# Mutations in an antibody Fv directed at ribosomal protein uL23

The binder covers a surface of large ribosomal subunit protein uL23 made up of the C-terminal tail, a short helix and its preceding loop near the N terminus, and the end of a central helix. Nothing here has been assayed: all structures and effects on binding are model predictions.

Target sequence: MENKEIMLKPVISEKSYTLANASNKYVFSVDTGVNKIEIKKAVESKYKVKVLDVNTVVRPGKRTRDWKTNKSSRKSDTRKAIVTLKKGDKIDEFLNI

Starting Fv: VH: EVQLVQSGAEVKKPGASVKVSCKASGYTFIRYSIHWVRQAPGQGLEWIGGIASGAGIPIYRRKFQGRVTMTADTSTSTVYMELSSLRSEDTAVYYCARGSRRALDYWGQGTLVTVSS VL: DVQVTQSPSSLSASVGDRVTITCRSSQSLLSKYGKNLISWYLHKPGKAPQLLIYEASNRASGVPDRFSGSGSGTDFTLTISSLQPEDFATYYCMQLLFKSGTFGQGTKVEIK

In silico complex, binder last:
Amino acid sequence: MENKEIMLKPVISEKSYTLANASNKYVFSVDTGVNKIEIKKAVESKYKVKVLDVNTVVRPGKRTRDWKTNKSSRKSDTRKAIVTLKKGDKIDEFLNI
Amino acid sequence: EVQLVQSGAEVKKPGASVKVSCKASGYTFIRYSIHWVRQAPGQGLEWIGGIASGAGIPIYRRKFQGRVTMTADTSTSTVYMELSSLRSEDTAVYYCARGSRRALDYWGQGTLVTVSS
Amino acid sequence: DVQVTQSPSSLSASVGDRVTITCRSSQSLLSKYGKNLISWYLHKPGKAPQLLIYEASNRASGVPDRFSGSGSGTDFTLTISSLQPEDFATYYCMQLLFKSGTFGQGTKVEIK
Repeated sequence: MENKEIMLKPVISEKSYTLANASNKYVFSVDTGVNKIEIKKAVESKYKVKVLDVNTVVRPGKRTRDWKTNKSSRKSDTRKAIVTLKKGDKIDEFLNI
Repeated sequence: EVQLVQSGAEVKKPGASVKVSCKASGYTFIRYSIHWVRQAPGQGLEWIGGIASGAGIPIYRRKFQGRVTMTADTSTSTVYMELSSLRSEDTAVYYCARGSRRALDYWGQGTLVTVSS
Repeated sequence: DVQVTQSPSSLSASVGDRVTITCRSSQSLLSKYGKNLISWYLHKPGKAPQLLIYEASNRASGVPDRFSGSGSGTDFTLTISSLQPEDFATYYCMQLLFKSGTFGQGTKVEIK
């Protein structure tokens, strides 16, 4: 049975682009319920690369307050994964857009 | 061996749309971008835009924004470029090319698109 | 848009000549990570373009040593040290910055 498909959405910005080119570190947006081992396997399987390290950062959902009602609400949390590849392995789709 | 094979020549009337395909083989398709470049008769090369093949995220040159759509089908390793509202000045050879190291390292054979009344 | 201007538009040369082609960009092509984001291409009628040089100075695989690239920032040069019969073609430089791509207008190298 193949692993369940994990949502790996590349984060494409000038900052993440520079990080990939300078440090061979690639930023993905992933679901909050996904652990580092699952992220490593998914990236290796999808891109045919060797992952040396995975760091994750949870970005808490922003609170918003309705001015008229003074009610507060909270957007869903997001998670970023910073994936370090073996020297020589690259995900060039990040690098050329 | 990296190959990019494009669909055949097309003849279109002004105002129509054209969709050109680019099938990739010999490499991991989703690792690279695909770019589209055209050459009108007697003119130089002109970059149209590119697409991140795995993510399906396109970037279009401003001149073509609103008339061009690029898509990728990872199951067939194929990129498509659709250009709408065709004009006679859109007559050109259209190339797909693989993006690597901020350059276009492998190119398709080209597709002639002729727009004539 | 980033403008890229090539010079000359055409030139005539003999086999064995040293040929230089220049490319000037309206803004710096030096990335924040120290690479100049310009490439050079050879194009013959009826054939697809061929990559010669990437990142200003690196030869692409299979490209002969007679081709070299140099420059930084806004001014770049392609040099052919000893022109060969197969080198008569049109040459293009291209910038490919983040979300931006522009070819020079081309330089036609013709046999004298």

Numbering is sequential along each chain and follows no antibody scheme. Binder residues are labelled heavy or light, and unlabelled numbered residues belong to the target. Each mutant is made from, and compared with, the best design so far.

## 1. Heavy Ala55Ser

Heavy Ala55Ser, in CDR-H2, is predicted to be harmless but no better. Like alanine, serine rests against Pro10 and hydrogen-bonds to Glu93 through its backbone. Its hydroxyl adds a bond to Glu93, while heavy Ile57 loses contact with Ile12, possibly cancelling the gain. The starting design is retained.

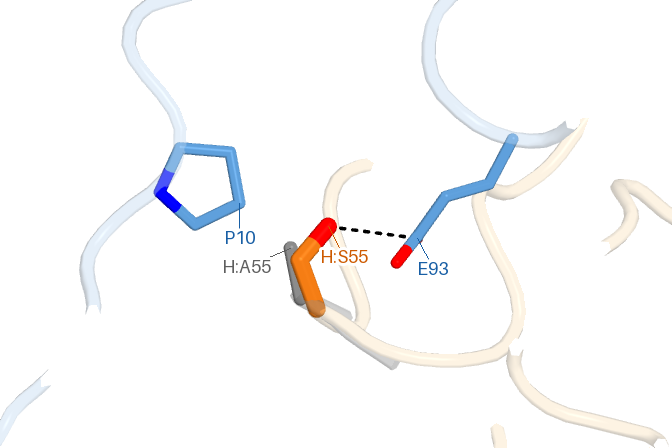
Heavy Ala55Ser with Pro10 and Glu93, showing the old side chain in gray, the new in orange and target residues in blue. In every panel, a dashed line is a polar contact in that particular model; the text counts only contacts that most of the models share.

## 2. Light Lys35Tyr

Light Lys35Tyr, in CDR-L1, is expected to hurt. The lysine has no consistent target contact, and the mutant cannot be placed reliably on uL23, so the contacts leave this result unexplained.

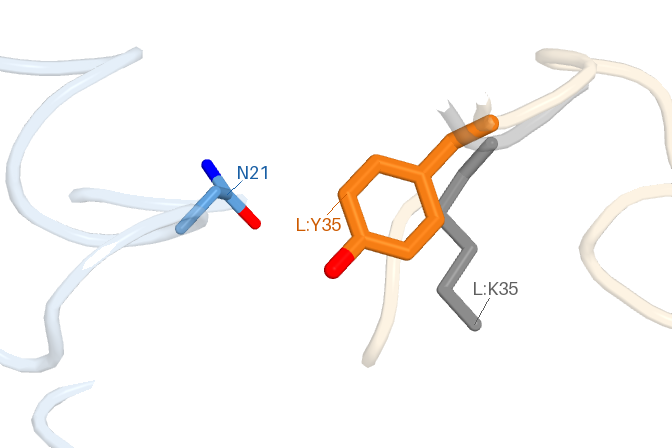
Light Lys35Tyr overlaid on the earlier pose, with target Asn21.

## 3. Heavy Ala52Lys

For heavy Ala52Lys, the predicted effect is strongly negative. This CDR-H2 alanine lies against Glu93, whereas the mutant has no dependable binding pose. Although lysine complements glutamate in charge, the space probably cannot hold its long side chain.

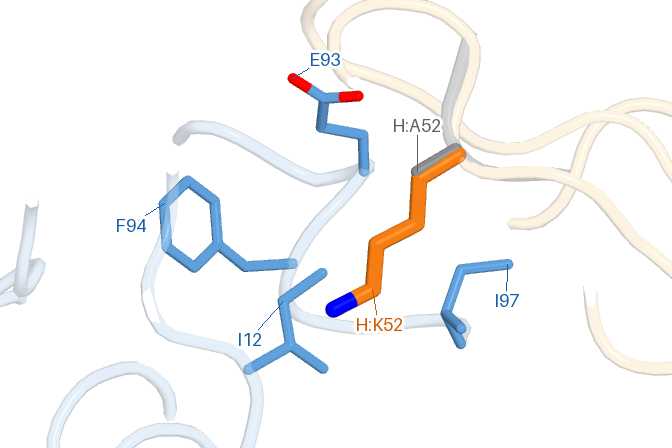
Heavy Ala52Lys overlaid on the earlier pose, with target Ile12, Glu93, Phe94 and Ile97.

## 4. Heavy Gly54Leu

With heavy Gly54Leu, the modelled interface deteriorates. The glycine backbone hydrogen-bonds to Glu93, and with leucine the binder's position becomes uncertain. This CDR-H2 turn may need glycine's small size or its wider range of backbone angles.

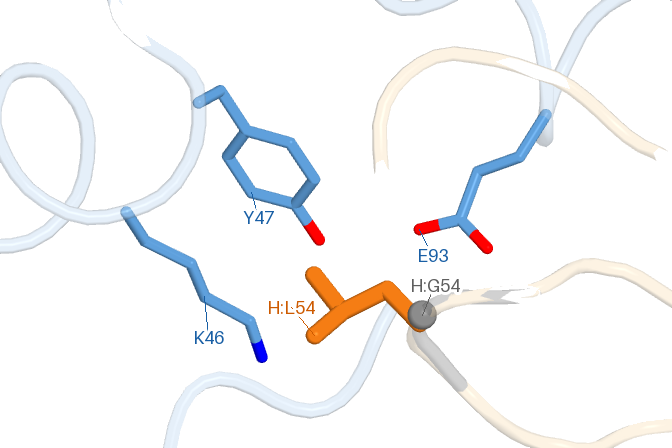
Heavy Gly54Leu overlaid on the earlier pose, with target Lys46, Tyr47 and Glu93.

## 5. Heavy Ser33Tyr

Heavy Ser33Tyr, in CDR-H1, is predicted to be harmful. Serine sits against Ile97, but no convincing complex emerges with tyrosine. An aromatic ring plausibly crowds the target's tail.

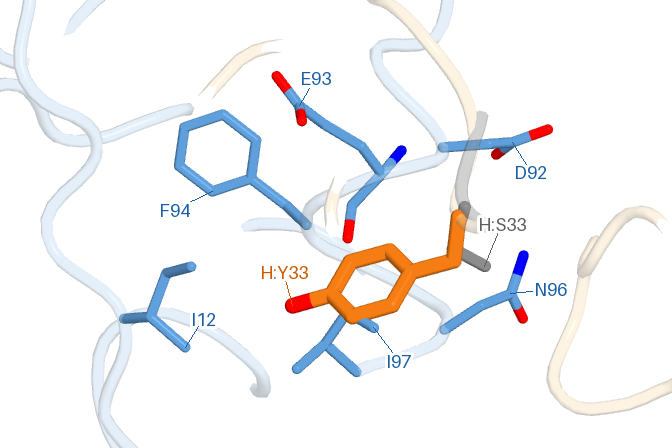
Heavy Ser33Tyr overlaid on the earlier pose, with target Ile12, Asp92, Glu93, Phe94, Asn96 and Ile97.

## 6. Heavy Ala55Arg

Heavy Ala55Arg is expected to hurt badly. Alanine's contacts with Pro10 and Glu93 give way to an unresolved binding mode. Since serine is tolerated here, arginine's bulk is the likely problem, despite the nearby negative charge. The starting design remains the best design so far.

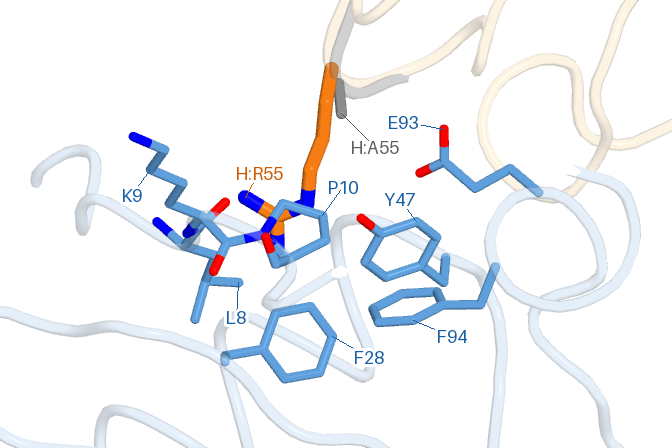
Heavy Ala55Arg overlaid on the earlier pose, with target residues including Pro10, Tyr47 and Glu93.

## 7. Light Leu96Lys

With light Leu96Lys, in CDR-L3, the modelled interface improves greatly. Leucine makes no lasting contact, whereas lysine lies along Asn96 and hydrogen-bonds to the backbone of Ile97. Because Ile97 ends the target chain, its terminal carboxylate may attract the lysine's positive charge.

Light Lys99 also gains a backbone-to-backbone bond with Ile97, and heavy Ile57 reaches Pro10. In exchange, heavy Ser33 loses its packing against Ile97, and the backbones of heavy Gly99 and heavy Arg102 release Asn96. The mutation is carried forward.

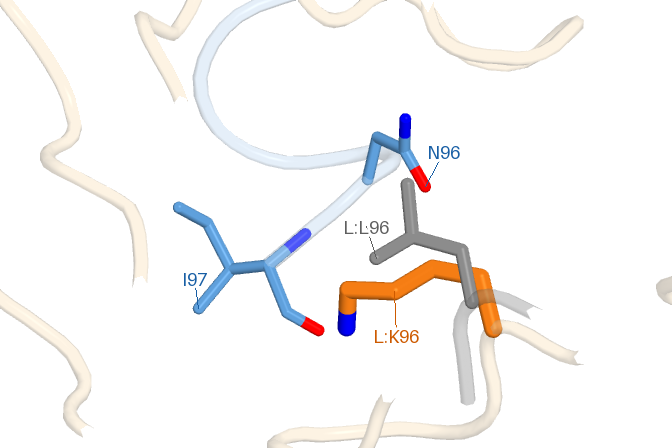
Light Leu96Lys with target Asn96 and Ile97.

## 8. Heavy Arg31Tyr, heavy Tyr32Lys and light Tyr33Trp

Together, heavy Arg31Tyr, heavy Tyr32Lys and light Tyr33Trp are predicted to be very harmful. Beforehand, heavy Arg31 in CDR-H1 bonds through its side chain to the backbones of Tyr47 and Lys90, and through its backbone to those of Asp92 and Glu93. Heavy Tyr32 leans on Asp92, and light Tyr33 in CDR-L1 covers Asn21 and Ala22.

The mutant adopts a different pose. Heavy Tyr31 meets Thr18, Asn21 and Ala22, heavy Lys32 only grazes Asn21, and light Trp33 lies against Ile12 and Glu93. Losing the arginine's hydrogen bonds may drive this rearrangement, although the mutations are not separated here.

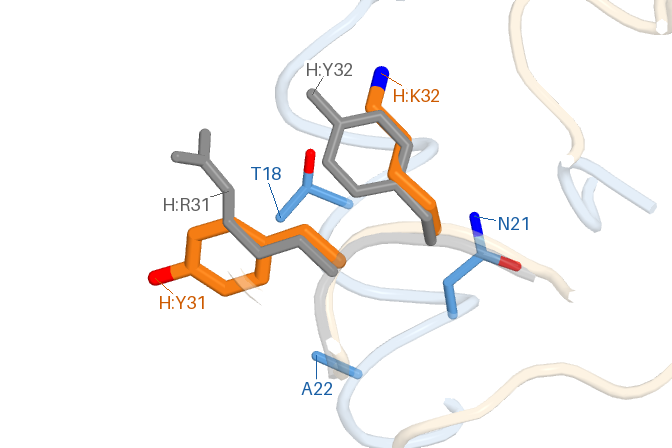
Heavy Arg31Tyr and heavy Tyr32Lys with target Thr18, Asn21 and Ala22, the old binder overlaid on the new pose.

## 9. Light Tyr33Thr, light Leu97Phe and light Phe98Ile

The predicted effect of combining light Tyr33Thr, light Leu97Phe and light Phe98Ile is negative. Light Thr33 touches Tyr17, Thr18 and Asn21, where tyrosine covers Asn21 and Ala22. In CDR-L3, light Phe97 trades leucine's marginal contact with Ile97 for Glu14. Light Ile98 keeps phenylalanine's contacts with Ile12, Ser13, Glu14 and Tyr17, adding Ile97 and a backbone bond to Glu14.

However, the pose shifts. Heavy Ile30 leaves Lys46 and Tyr47, and heavy Arg31 loses its backbone pairing with Asp92, while gaining a salt bridge to it and a bond to Asn96. Displacing CDR-H1 may cost more than the new contacts return.

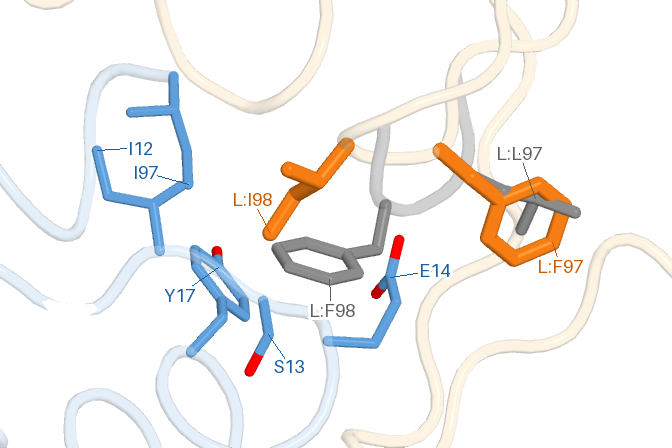
Light Phe98Ile and light Leu97Phe with target Ile12, Ser13, Glu14, Tyr17 and Ile97, the old binder overlaid on the new pose.

## 10. Heavy Leu104Tyr

With heavy Leu104Tyr, in CDR-H3, the modelled interface deteriorates sharply. Leucine only brushes Asn96, yet the mutant finds no reliable pose. So slight a contact does not explain the result, and the leucine may instead support the loop's shape.

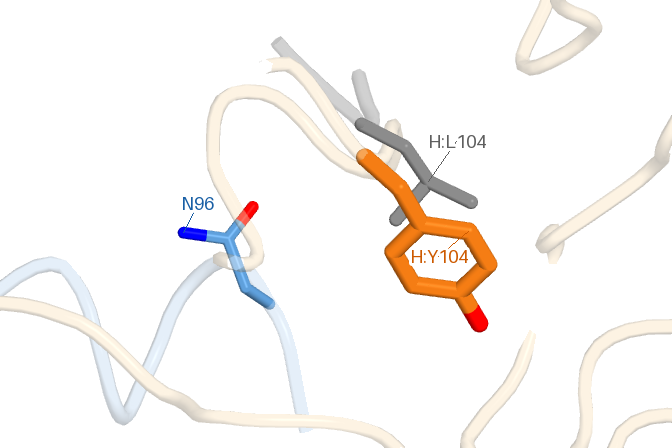
Heavy Leu104Tyr with target Asn96.

## 11. Heavy Ile30Thr

Heavy Ile30Thr, in CDR-H1, is expected neither to help nor to hurt. Isoleucine rests on Lys46 and Tyr47, while threonine keeps the Tyr47 contact and hydrogen-bonds to the Lys46 backbone. Heavy Thr28 also reaches Lys48, the heavy Gly54 backbone bonds to Lys46, and heavy Arg102 bonds to Asn21. These additions may merely offset lost hydrophobic contact, and the mutant is set aside.

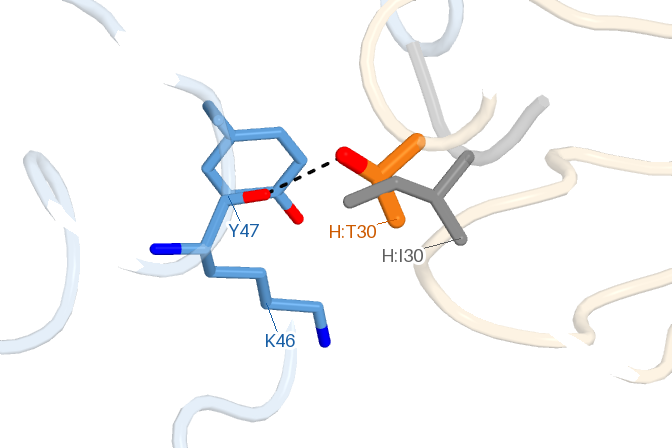
Heavy Ile30Thr with target Lys46 and Tyr47.

## 12. Heavy Ser53Thr

For heavy Ser53Thr, the predicted effect is neutral. Both residues bond to Glu93 through the CDR-H2 backbone, which probably explains why an extra methyl group matters little. Serine stays.

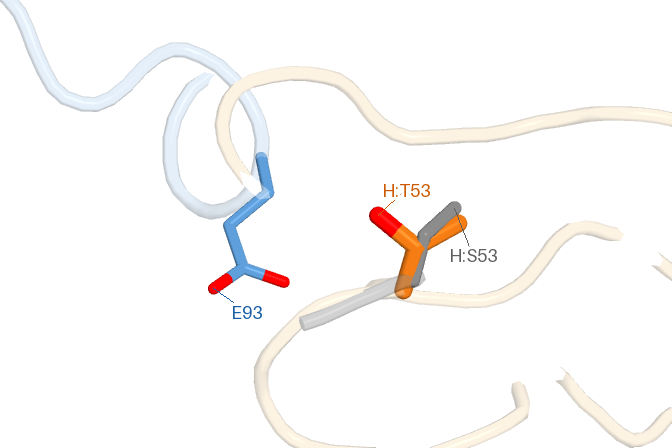
Heavy Ser53Thr with target Glu93.

## 13. Heavy Arg31Val, heavy Ala103His and light Leu97Phe

The combination of heavy Arg31Val, heavy Ala103His and light Leu97Phe is expected to hurt severely. Heavy Ala103 in CDR-H3 scarcely meets Asn96, and light Leu97 scarcely meets Ile97, whereas heavy Arg31 bridges Tyr47 and the tail. The mutant has no trustworthy placement. Valine cannot supply arginine's side-chain hydrogen bonds, but the other mutations may also contribute.

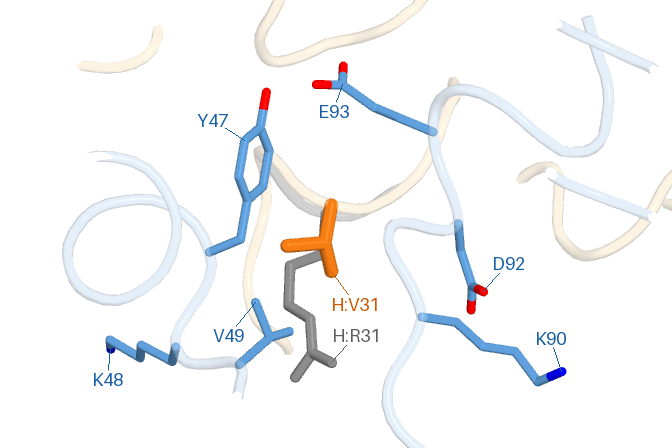
Heavy Arg31Val overlaid on the earlier pose, with target Tyr47, Lys48, Val49, Lys90, Asp92 and Glu93.

## 14. Heavy Arg31Thr

Heavy Arg31Thr alone is predicted to be very harmful. The arginine's bridge between the Tyr47 and Lys90 backbones is removed, and no well-defined complex remains. Tyrosine, valine and threonine all lack its long, hydrogen-donating guanidinium side chain, a plausible common cause, though only this mutant isolates the position.

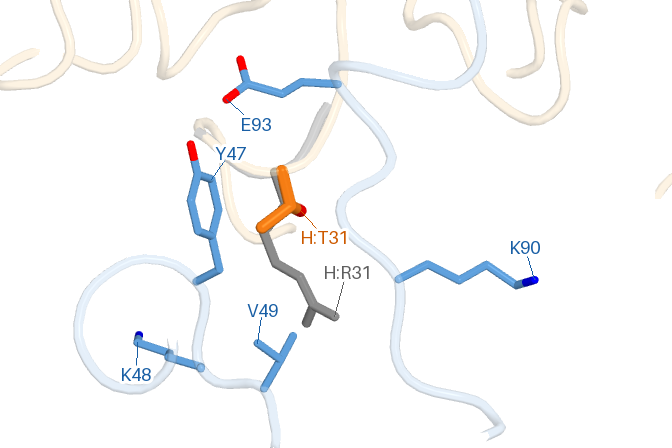
Heavy Arg31Thr overlaid on the earlier pose, with target Tyr47, Lys48, Val49, Lys90 and Glu93.

## 15. Heavy Ile30Thr, heavy Ser33Pro and heavy Arg101Gly

Heavy Ile30Thr, heavy Ser33Pro and heavy Arg101Gly together are expected to help. Heavy Thr30 exchanges isoleucine's packing for a bond to the Lys46 backbone. Heavy Pro33 fits against Asp92, Glu93 and Asn96, where serine only skims the tail. In CDR-H3, heavy Arg101 contacts Asn21 and Leu95 but sits near the like-charged Lys90, while glycine bonds through its backbone to Asp92 and Asn96. Elsewhere, heavy Thr28 meets Lys48, heavy His35 gains a bond to Asn96, and heavy Gly54 gains one to Lys46.

Because heavy Ile30Thr is neutral alone, the benefit may come from proline's compact packing, glycine's closer approach or eased repulsion, but these cannot be disentangled. All three mutations are carried forward.

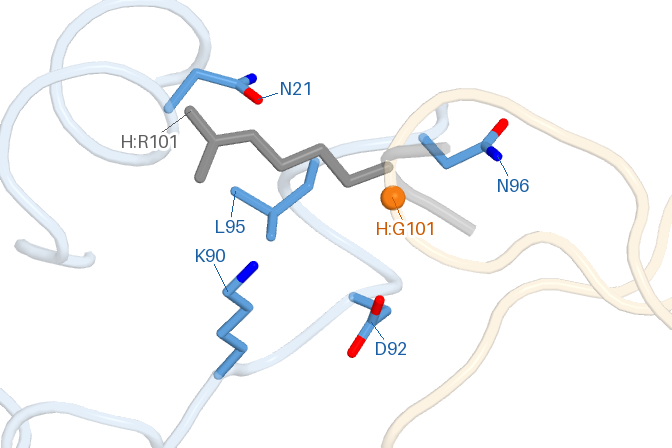
Heavy Arg101Gly with target Asn21, Lys90, Asp92, Leu95 and Asn96.

## 16. Heavy Thr28Met, heavy Gly54Arg and heavy Ala55Gln

With heavy Thr28Met, heavy Gly54Arg and heavy Ala55Gln, the modelled interface deteriorates greatly. Beforehand, heavy Thr28 in CDR-H1 touches Lys48, heavy Gly54 bonds to Lys46 and Glu93, and heavy Ala55 engages Pro10 and Glu93. The mutant cannot be positioned with confidence. Crowding in CDR-H2 would agree with mutants 4 and 6, although the methionine's effect is unknown.

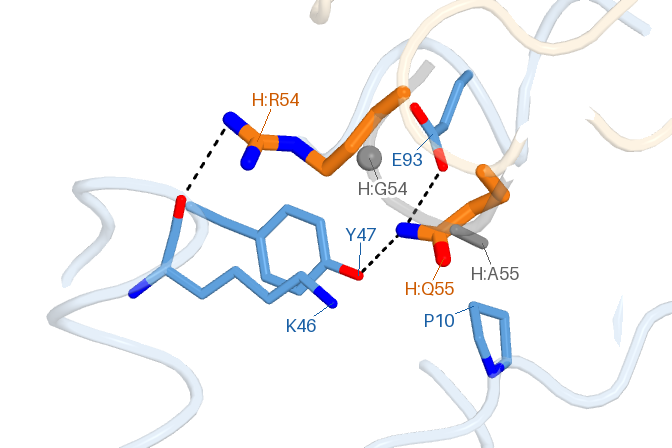
Heavy Ala55Gln and heavy Gly54Arg with target Pro10, Lys46, Tyr47 and Glu93.

## The final design and the target's preferences

Mutant 15 is the best overall, with a predicted interface far better than the starting one. It carries light Leu96Lys, heavy Ile30Thr, heavy Ser33Pro and heavy Arg101Gly.

Final Fv: VH: EVQLVQSGAEVKKPGASVKVSCKASGYTFTRYPIHWVRQAPGQGLEWIGGIASGAGIPIYRRKFQGRVTMTADTSTSTVYMELSSLRSEDTAVYYCARGSGRALDYWGQGTLVTVSS VL: DVQVTQSPSSLSASVGDRVTITCRSSQSLLSKYGKNLISWYLHKPGKAPQLLIYEASNRASGVPDRFSGSGSGTDFTLTISSLQPEDFATYYCMQKLFKSGTFGQGTKVEIK

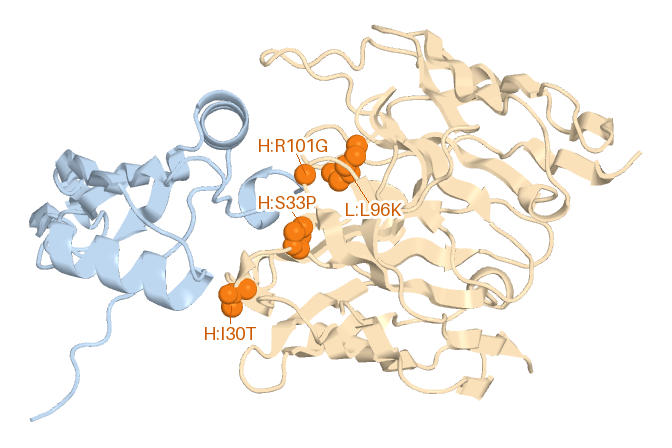
The final complex, with the target in pale blue, the binder in pale orange and side chains that differ from the start as orange spheres.

The predictions favor a binder that holds the uL23 tail through hydrogen bonds, many involving backbone atoms. Long, basic side chains suit two sites: heavy Arg31, reaching the Lys90 backbone, and light Lys96, reaching Ile97. Compact residues suit the close approaches, with heavy positions 52 to 55 around Glu93, and heavy Pro33 and heavy Gly101, favored in combination, beside Asp92 and Asn96. The aromatic light Tyr33 and light Phe98 cover the stretch from Ile12 to Ala22, although neither is tested alone.

Modest substitutions at heavy positions 30, 53 and 55 appear tolerated. The predictions argue against replacing heavy Arg31, placing tyrosine at light 35 or heavy 104, and putting large side chains at heavy 33, 52, 54 or 55, even when their charge complements Glu93.